The binder covers a patch of β-strands and neighbouring loops on MAM domain-containing protein 2-like isoform X1, from Amniota. This surface mixes hydrophobic side chains, acidic groups and exposed backbone. The binder is a nanobody, and all structures and binding effects described here come from computation rather than experiment.

Target sequence: MYIEASNMIYGQKAQLISRLLRKTFGHQCLIFFYHMYGSGTGLLNVYLKKHGAKKETLIWRRRGEQSISWLRGLIEYTCDKSHQIIFEAMRGISIRSDIAIDDISFQRGPCKEMEETTLQSSGYSADFNEIEY

Starting nanobody: EVQLAESGGGLVEPGGSLRLSCAASGRTFSSYSMGWGRQAPGKQRELVATINRDGRTSYVDSVKGRFTISRDNAKNTVYLQMNSLKPEDTAVYYCNAKRLSFFPKPEESWGQGTQVTVSS

Predicted starting complex, target first:
Amino acid sequence: MYIEASNMIYGQKAQLISRLLRKTFGHQCLIFFYHMYGSGTGLLNVYLKKHGAKKETLIWRRRGEQSISWLRGLIEYTCDKSHQIIFEAMRGISIRSDIAIDDISFQRGPCKEMEETTLQSSGYSADFNEIEY
Amino acid sequence: EVQLAESGGGLVEPGGSLRLSCAASGRTFSSYSMGWGRQAPGKQRELVATINRDGRTSYVDSVKGRFTISRDNAKNTVYLQMNSLKPEDTAVYYCNAKRLSFFPKPEESWGQGTQVTVSS
């Protein structure tokens, strides 16, 4: 009987990468909603990659089960160059767990000014392509 | 996967109203962006109303002010209230569910459709 280790290797990753964004003018708030639920849920990372840089910078991370409900993610950042935002999910050990995002948007200013006032979005943001595996 | 079943279509006179329902089963309904599309004979299917998981709505101009999408997460149901119906609204109406998900992969599902006919 074959002894397999497939329950140890669900490190598949997927990325959602923005188009090239202009440098910020002061603070910028990246707003999104995410769902990470189920035992064995992996990682959700957000990176900032300056244009021309060799490596991206991790600016936000959540690991494992977060909530049965959708949660709002807020990232206040600055960037003095053109850049891309990269959402990266790394699959955990359970195929039944979820890693999902929705309603991605950017607003100028600090995230503190982001009240419960509605952000209009459906599905993918216009600034993002399809998920790459 | 999510399975979608539409109901509530029928024949109605111009100016009339109909309410469509879509029952969803399978994965957690509350994590989907829901919508209604329609396809008239000889035309491509078009999405006419959407409602995301937290209740924000969007409409195409041709139905804005006349159609209202809503959802009931406790009943796993999405609705389309259609008022002031016009002959141009005649189409098969399809329920839509869409999820931007890394794992599992992104999914879009459509129901079987329900016929709406607006005619004198």

Numbering runs sequentially along each chain, without an antibody scheme. Initially, the binder's CDR1 and CDR2 loops lie near target Phe33, Trp70, Asp98 and Asp103, while CDR3 pairs with the backbone of target Ile99 and Ile101. Each round mutates the incumbent, the best design so far, and its mutations carry forward only if it becomes the new incumbent.

## Round 1

What does Pro106→Met do in CDR3?

Result: The modelled interaction gets weaker. Proline rests against target Ile131 and Tyr133, and its ring may also brace the loop. The variant cannot be placed reliably, so its contacts offer no explanation.

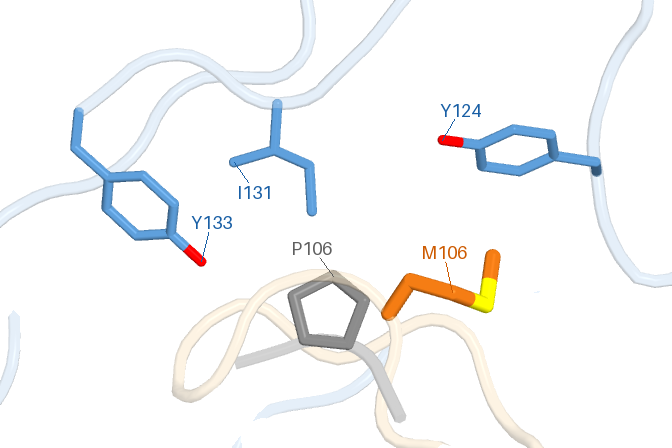
Pro106→Met, with the old side chain gray, the new one orange, and target Tyr124, Ile131 and Tyr133 blue. The close-ups each come from a single predicted structure, whose polar contacts are dashed; the text follows the consensus of the predictions, so the two can differ.

## Round 2

What follows from Arg53→Val and Asp54→Ala in CDR2, with Phe103→Tyr in CDR3?

Result: A much stronger modelled interaction makes this the new incumbent. Valine keeps arginine's contacts with target Phe33 and Trp70, adding packing and a backbone hydrogen bond to target Asp102. Alanine meets target Phe33 and removes a negative charge beside target Asp103, plausibly relieving repulsion. Tyrosine trades a backbone bond with target Ile99 for hydrogen bonds to the backbone of target Gln12, Ala14 and Ala89. No single mutation can take the credit.

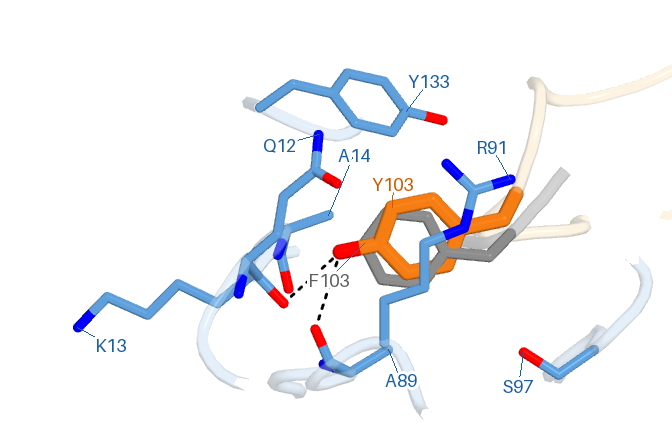
Phe103→Tyr among target Gln12, Ala14, Ala89, Arg91 and Tyr133.

## Round 3

How does Asn52→Phe fare in CDR2?

Result: The modelled interaction strengthens, and the variant becomes the incumbent. Asparagine's hydrogen bond to target Asp103 gives way to a ring lying against target Asp102, Asp103 and Tyr124, while binder Ser33 gains a hydrogen bond to target Asp102. Broader packing probably outweighs the lost bond.

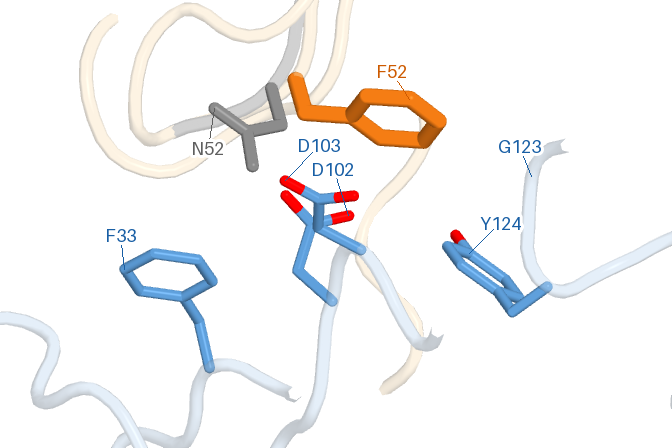
Asn52→Phe beside target Asp102, Asp103 and Tyr124.

## Round 4

What happens with Arg99→Tyr, Ser101→Val and Tyr103→Arg, all in CDR3?

Result: The modelled interaction gets much weaker. Binder position 99 loses its salt bridge to target Asp98 and hydrogen bond to target His35. Valine touches that aspartate and the new arginine pairs with it, but tyrosine's contacts around target Ala14 and Ala89 vanish and the binder shifts. The relocated salt bridge apparently cannot compensate.

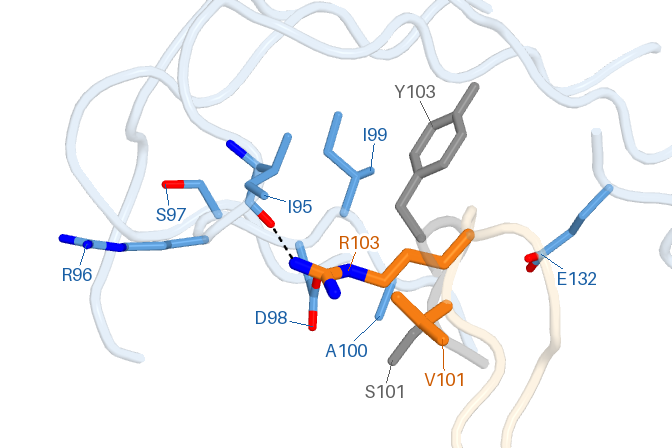
Tyr103→Arg and Ser101→Val near target Arg96, Asp98 and Ile99.

## Round 5

What does Tyr103→Gln do alone?

Result: It greatly weakens the modelled interaction. Tyrosine occupies a site formed by target Gln12, Ala14, Ala89, Arg91 and Tyr133, which glutamine only grazes. Binder Phe102 also loses its backbone bond to target Ile99. Hydrogen-bonding ability without a ring seems insufficient here.

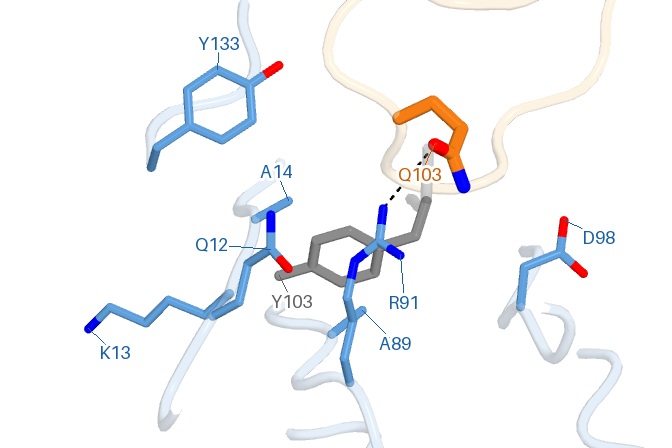
Tyr103→Gln with target Gln12, Ala14, Arg91, Asp98 and Tyr133.

## Round 6

How about Tyr103→Thr?

Result: The modelled interaction is far weaker than the incumbent's. The short threonine makes no lasting contact in place of the ring. The binder moves, and its Arg99 lets go of target His35 and Ala100, suggesting that the ring helps position the whole loop.

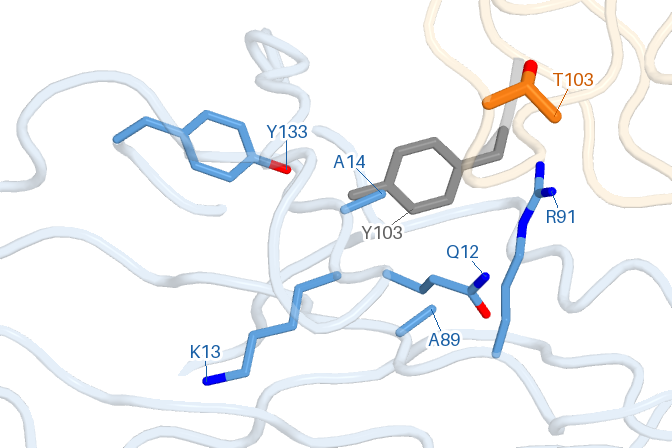
Tyr103→Thr near target Ala14, Ala89, Arg91 and Tyr133.

## Round 7

What comes of Phe102→Met with Lys105→Leu in CDR3?

Result: The modelled interaction is essentially unchanged, so the incumbent stays. Flexible, hydrophobic methionine preserves phenylalanine's backbone bonds and its contacts in the pocket around target Leu16, Phe87 and Ile101. Leucine packs against target Tyr133, which lysine only brushes, while binder Tyr103 loses most of its hydrogen bonds. Gains and losses may cancel.

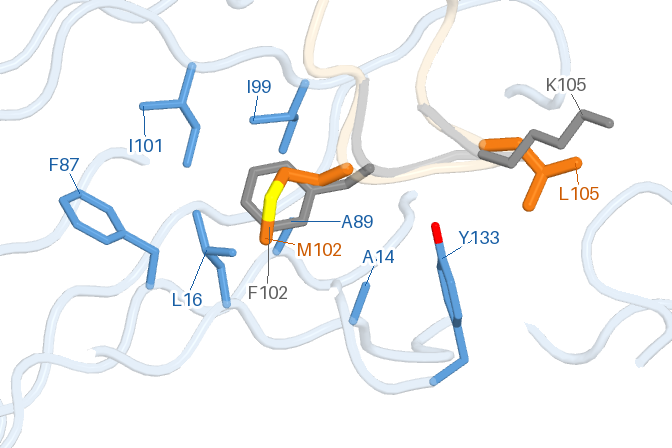
Phe102→Met and Lys105→Leu with target Leu16, Phe87, Ile101 and Tyr133.

## Round 8

How does Arg56→Gln in CDR2 combine with Ser101→Gly and Phe102→Tyr in CDR3?

Result: The modelled interaction weakens sharply. No dependable binding arrangement emerges, so the cause is uncertain. Glutamine cannot reproduce arginine's salt bridge to target Asp103, glycine may loosen the loop, and tyrosine would bring a polar hydroxyl into a hydrophobic pocket.

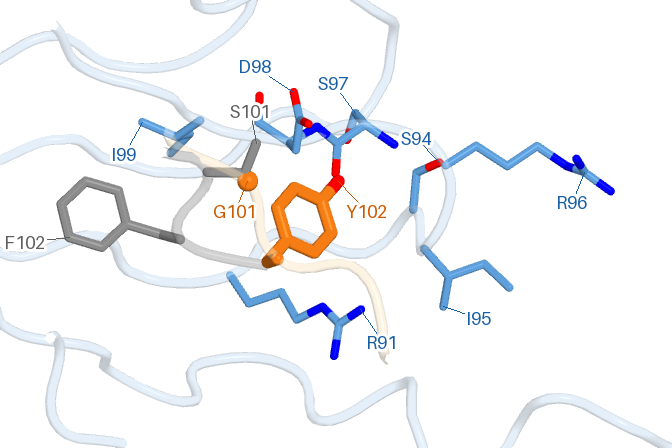
Phe102→Tyr and Ser101→Gly, overlaid on the incumbent's pose, near target Arg91, Asp98 and Ile99.

## Round 9

What is the effect of Ser33→Leu in CDR1, together with Arg56→Ser and Tyr103→Trp?

Result: Together they make the modelled interaction much weaker. Leucine forfeits serine's hydrogen bond to target Asp102, and binder position 56 exchanges its salt bridge to target Asp103 for a hydrogen bond. Tryptophan retains much of tyrosine's packing and bonds to the backbone of target Ile99, but loses tyrosine's hydrogen bonds and the contact with target Ala89. These costs cannot be separated.

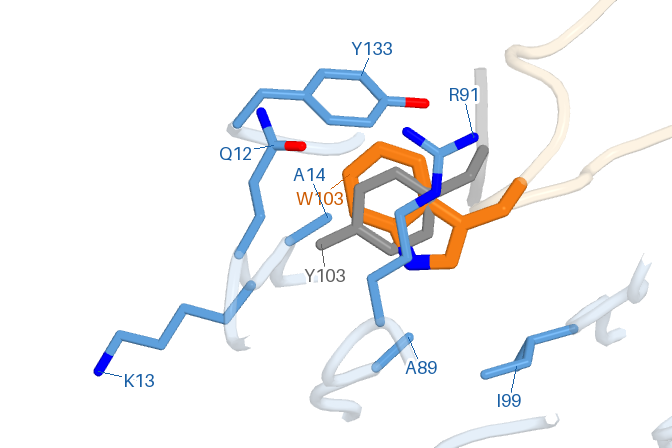
Tyr103→Trp among target Gln12, Ala14, Ala89, Arg91 and Ile99.

## Round 10

Where do Val53→Ile, Tyr103→Gln and Lys105→Met lead?

Result: The modelled interaction gets weaker. Isoleucine reproduces valine's contacts, and methionine finds no stable partner. The binder shifts, with glutamine reaching target Ser94 and Ile95 instead of Ala14 and Ala89. Given round 5, losing the ring is the likeliest cause.

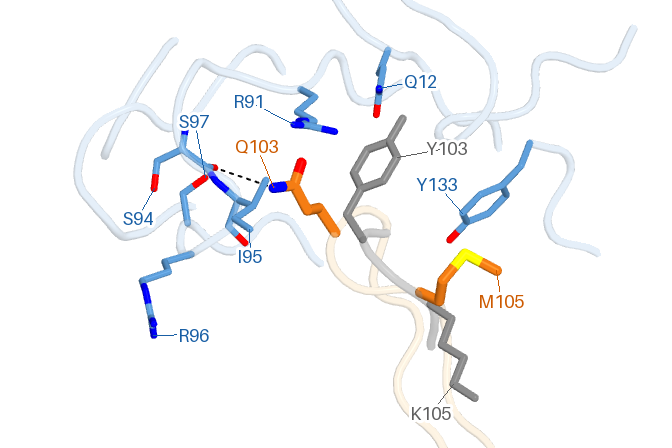
Tyr103→Gln and Lys105→Met near target Arg91, Ser94, Ile95 and Tyr133.

## Round 11

What does Arg99→Gly change?

Result: The modelled interaction becomes far weaker. Glycine replaces none of arginine's contacts with target His35, Asp98 and Ala100. Losing these, perhaps along with some loop rigidity, probably explains the decline.

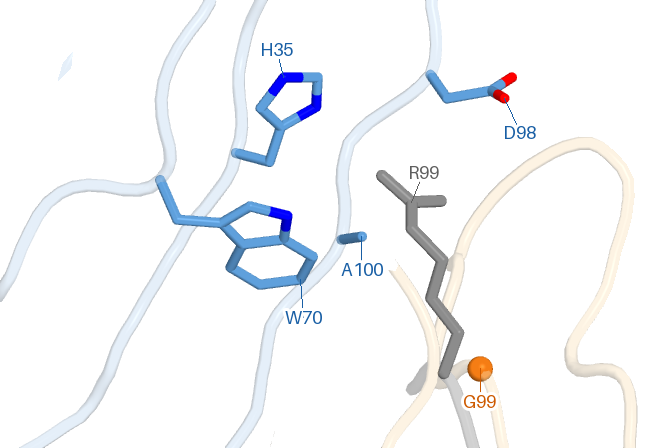
Arg99→Gly beside target His35, Trp70, Asp98 and Ala100.

## Round 12

What does Arg56→Asn change?

Result: The modelled interaction holds about steady, and the incumbent remains. A hydrogen bond replaces the salt bridge to target Asp103, and contact with target Leu119 disappears. A neutral polar partner appears sufficient here.

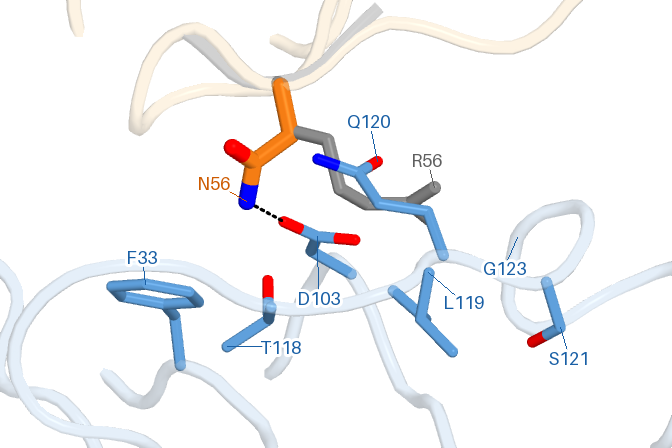
Arg56→Asn beside target Phe33, Asp103 and Leu119.

## Round 13

How do Arg99→His and Tyr103→Phe fare together?

Result: The modelled interaction gets stronger, giving a new incumbent. Histidine gives up arginine's contacts with target His35 and Ala100, but holds target Asp98 through a hydrogen bond and leans against target Trp70. Phenylalanine sheds tyrosine's hydrogen bonds while extending its packing to target Lys13 and Met90. Better packing may explain the gain, though neither mutation is tested alone.

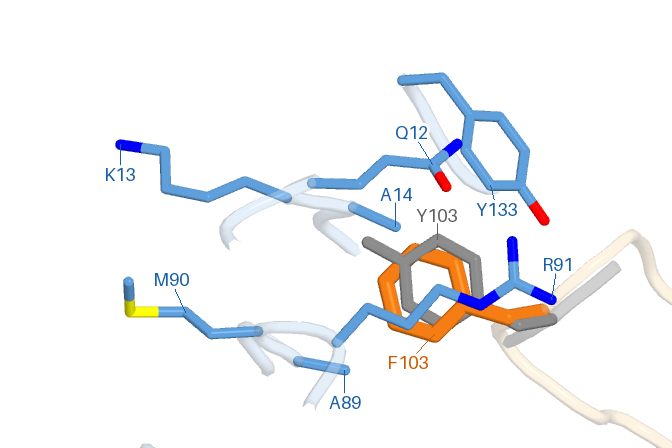
Tyr103→Phe among target Lys13, Ala14, Met90, Arg91 and Tyr133.

## Round 14

What happens with Phe102→Leu?

Result: Leucine weakens the modelled interaction. The backbone bonds survive, but packing against target Ala14, Leu16, Leu44 and Ile99 is lost. This shorter, branched side chain seems to fill the pocket less fully than phenylalanine or methionine.

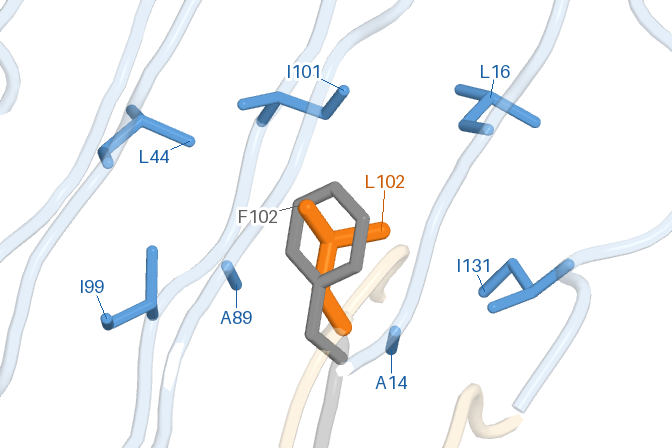
Phe102→Leu with target Ala14, Leu16, Leu44, Ile99 and Ile101.

## Round 15

What follows from Ser31→Thr in CDR1, with Ser101→Thr and Phe103→Tyr?

Result: The modelled interaction comes out weaker. Binder position 31 loses its hydrogen bond to target Trp70, while position 101 keeps its bond to target Asp98. Tyrosine regains its bonds to the target backbone, yet binder His99 loses its bond to target Asp98. The decline cannot be assigned to one mutation.

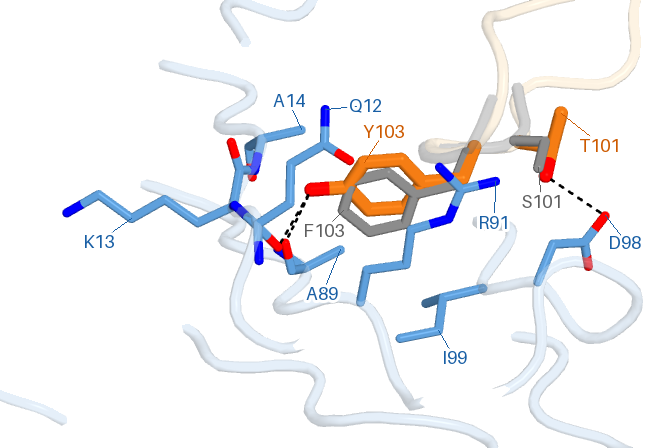
Phe103→Tyr and Ser101→Thr near target Gln12, Ala14, Ala89 and Asp98.

## What the target wants

The best design comes from round 13 and carries Asn52→Phe, Arg53→Val, Asp54→Ala and Arg99→His, with binder position 103 back at its original phenylalanine. Its modelled interaction is much stronger than the starting design's, and its interface is predicted with confidence.

Final nanobody: EVQLAESGGGLVEPGGSLRLSCAASGRTFSSYSMGWGRQAPGKQRELVATIFVAGRTSYVDSVKGRFTISRDNAKNTVYLQMNSLKPEDTAVYYCNAKHLSFFPKPEESWGQGTQVTVSS

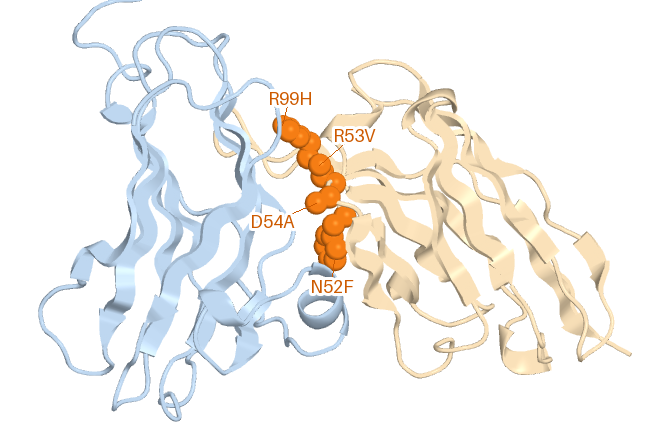
The final complex, with the target pale blue, the binder pale orange and side chains that differ from the start as orange spheres.

The predictions favor a CDR3 that pairs with the target's strand and anchors itself through binder positions 102 and 103. Position 102 suits a large hydrophobic side chain: phenylalanine, or possibly methionine. Position 103 suits phenylalanine or tyrosine, which are never compared in isolation. Binder position 99 does best with histidine or arginine engaging target Asp98, and Pro106 is worth keeping.

In CDR2, the predictions favor phenylalanine at 52 and, as tested in combination, small nonpolar residues at 53 and 54. Either arginine or asparagine serves at 56.

They disfavor glycine at binder position 99, leucine at 102, glutamine or threonine at 103, and methionine at 106. More tentatively, they argue against a hydroxyl in the hydrophobic pocket and a negative charge facing target Asp103.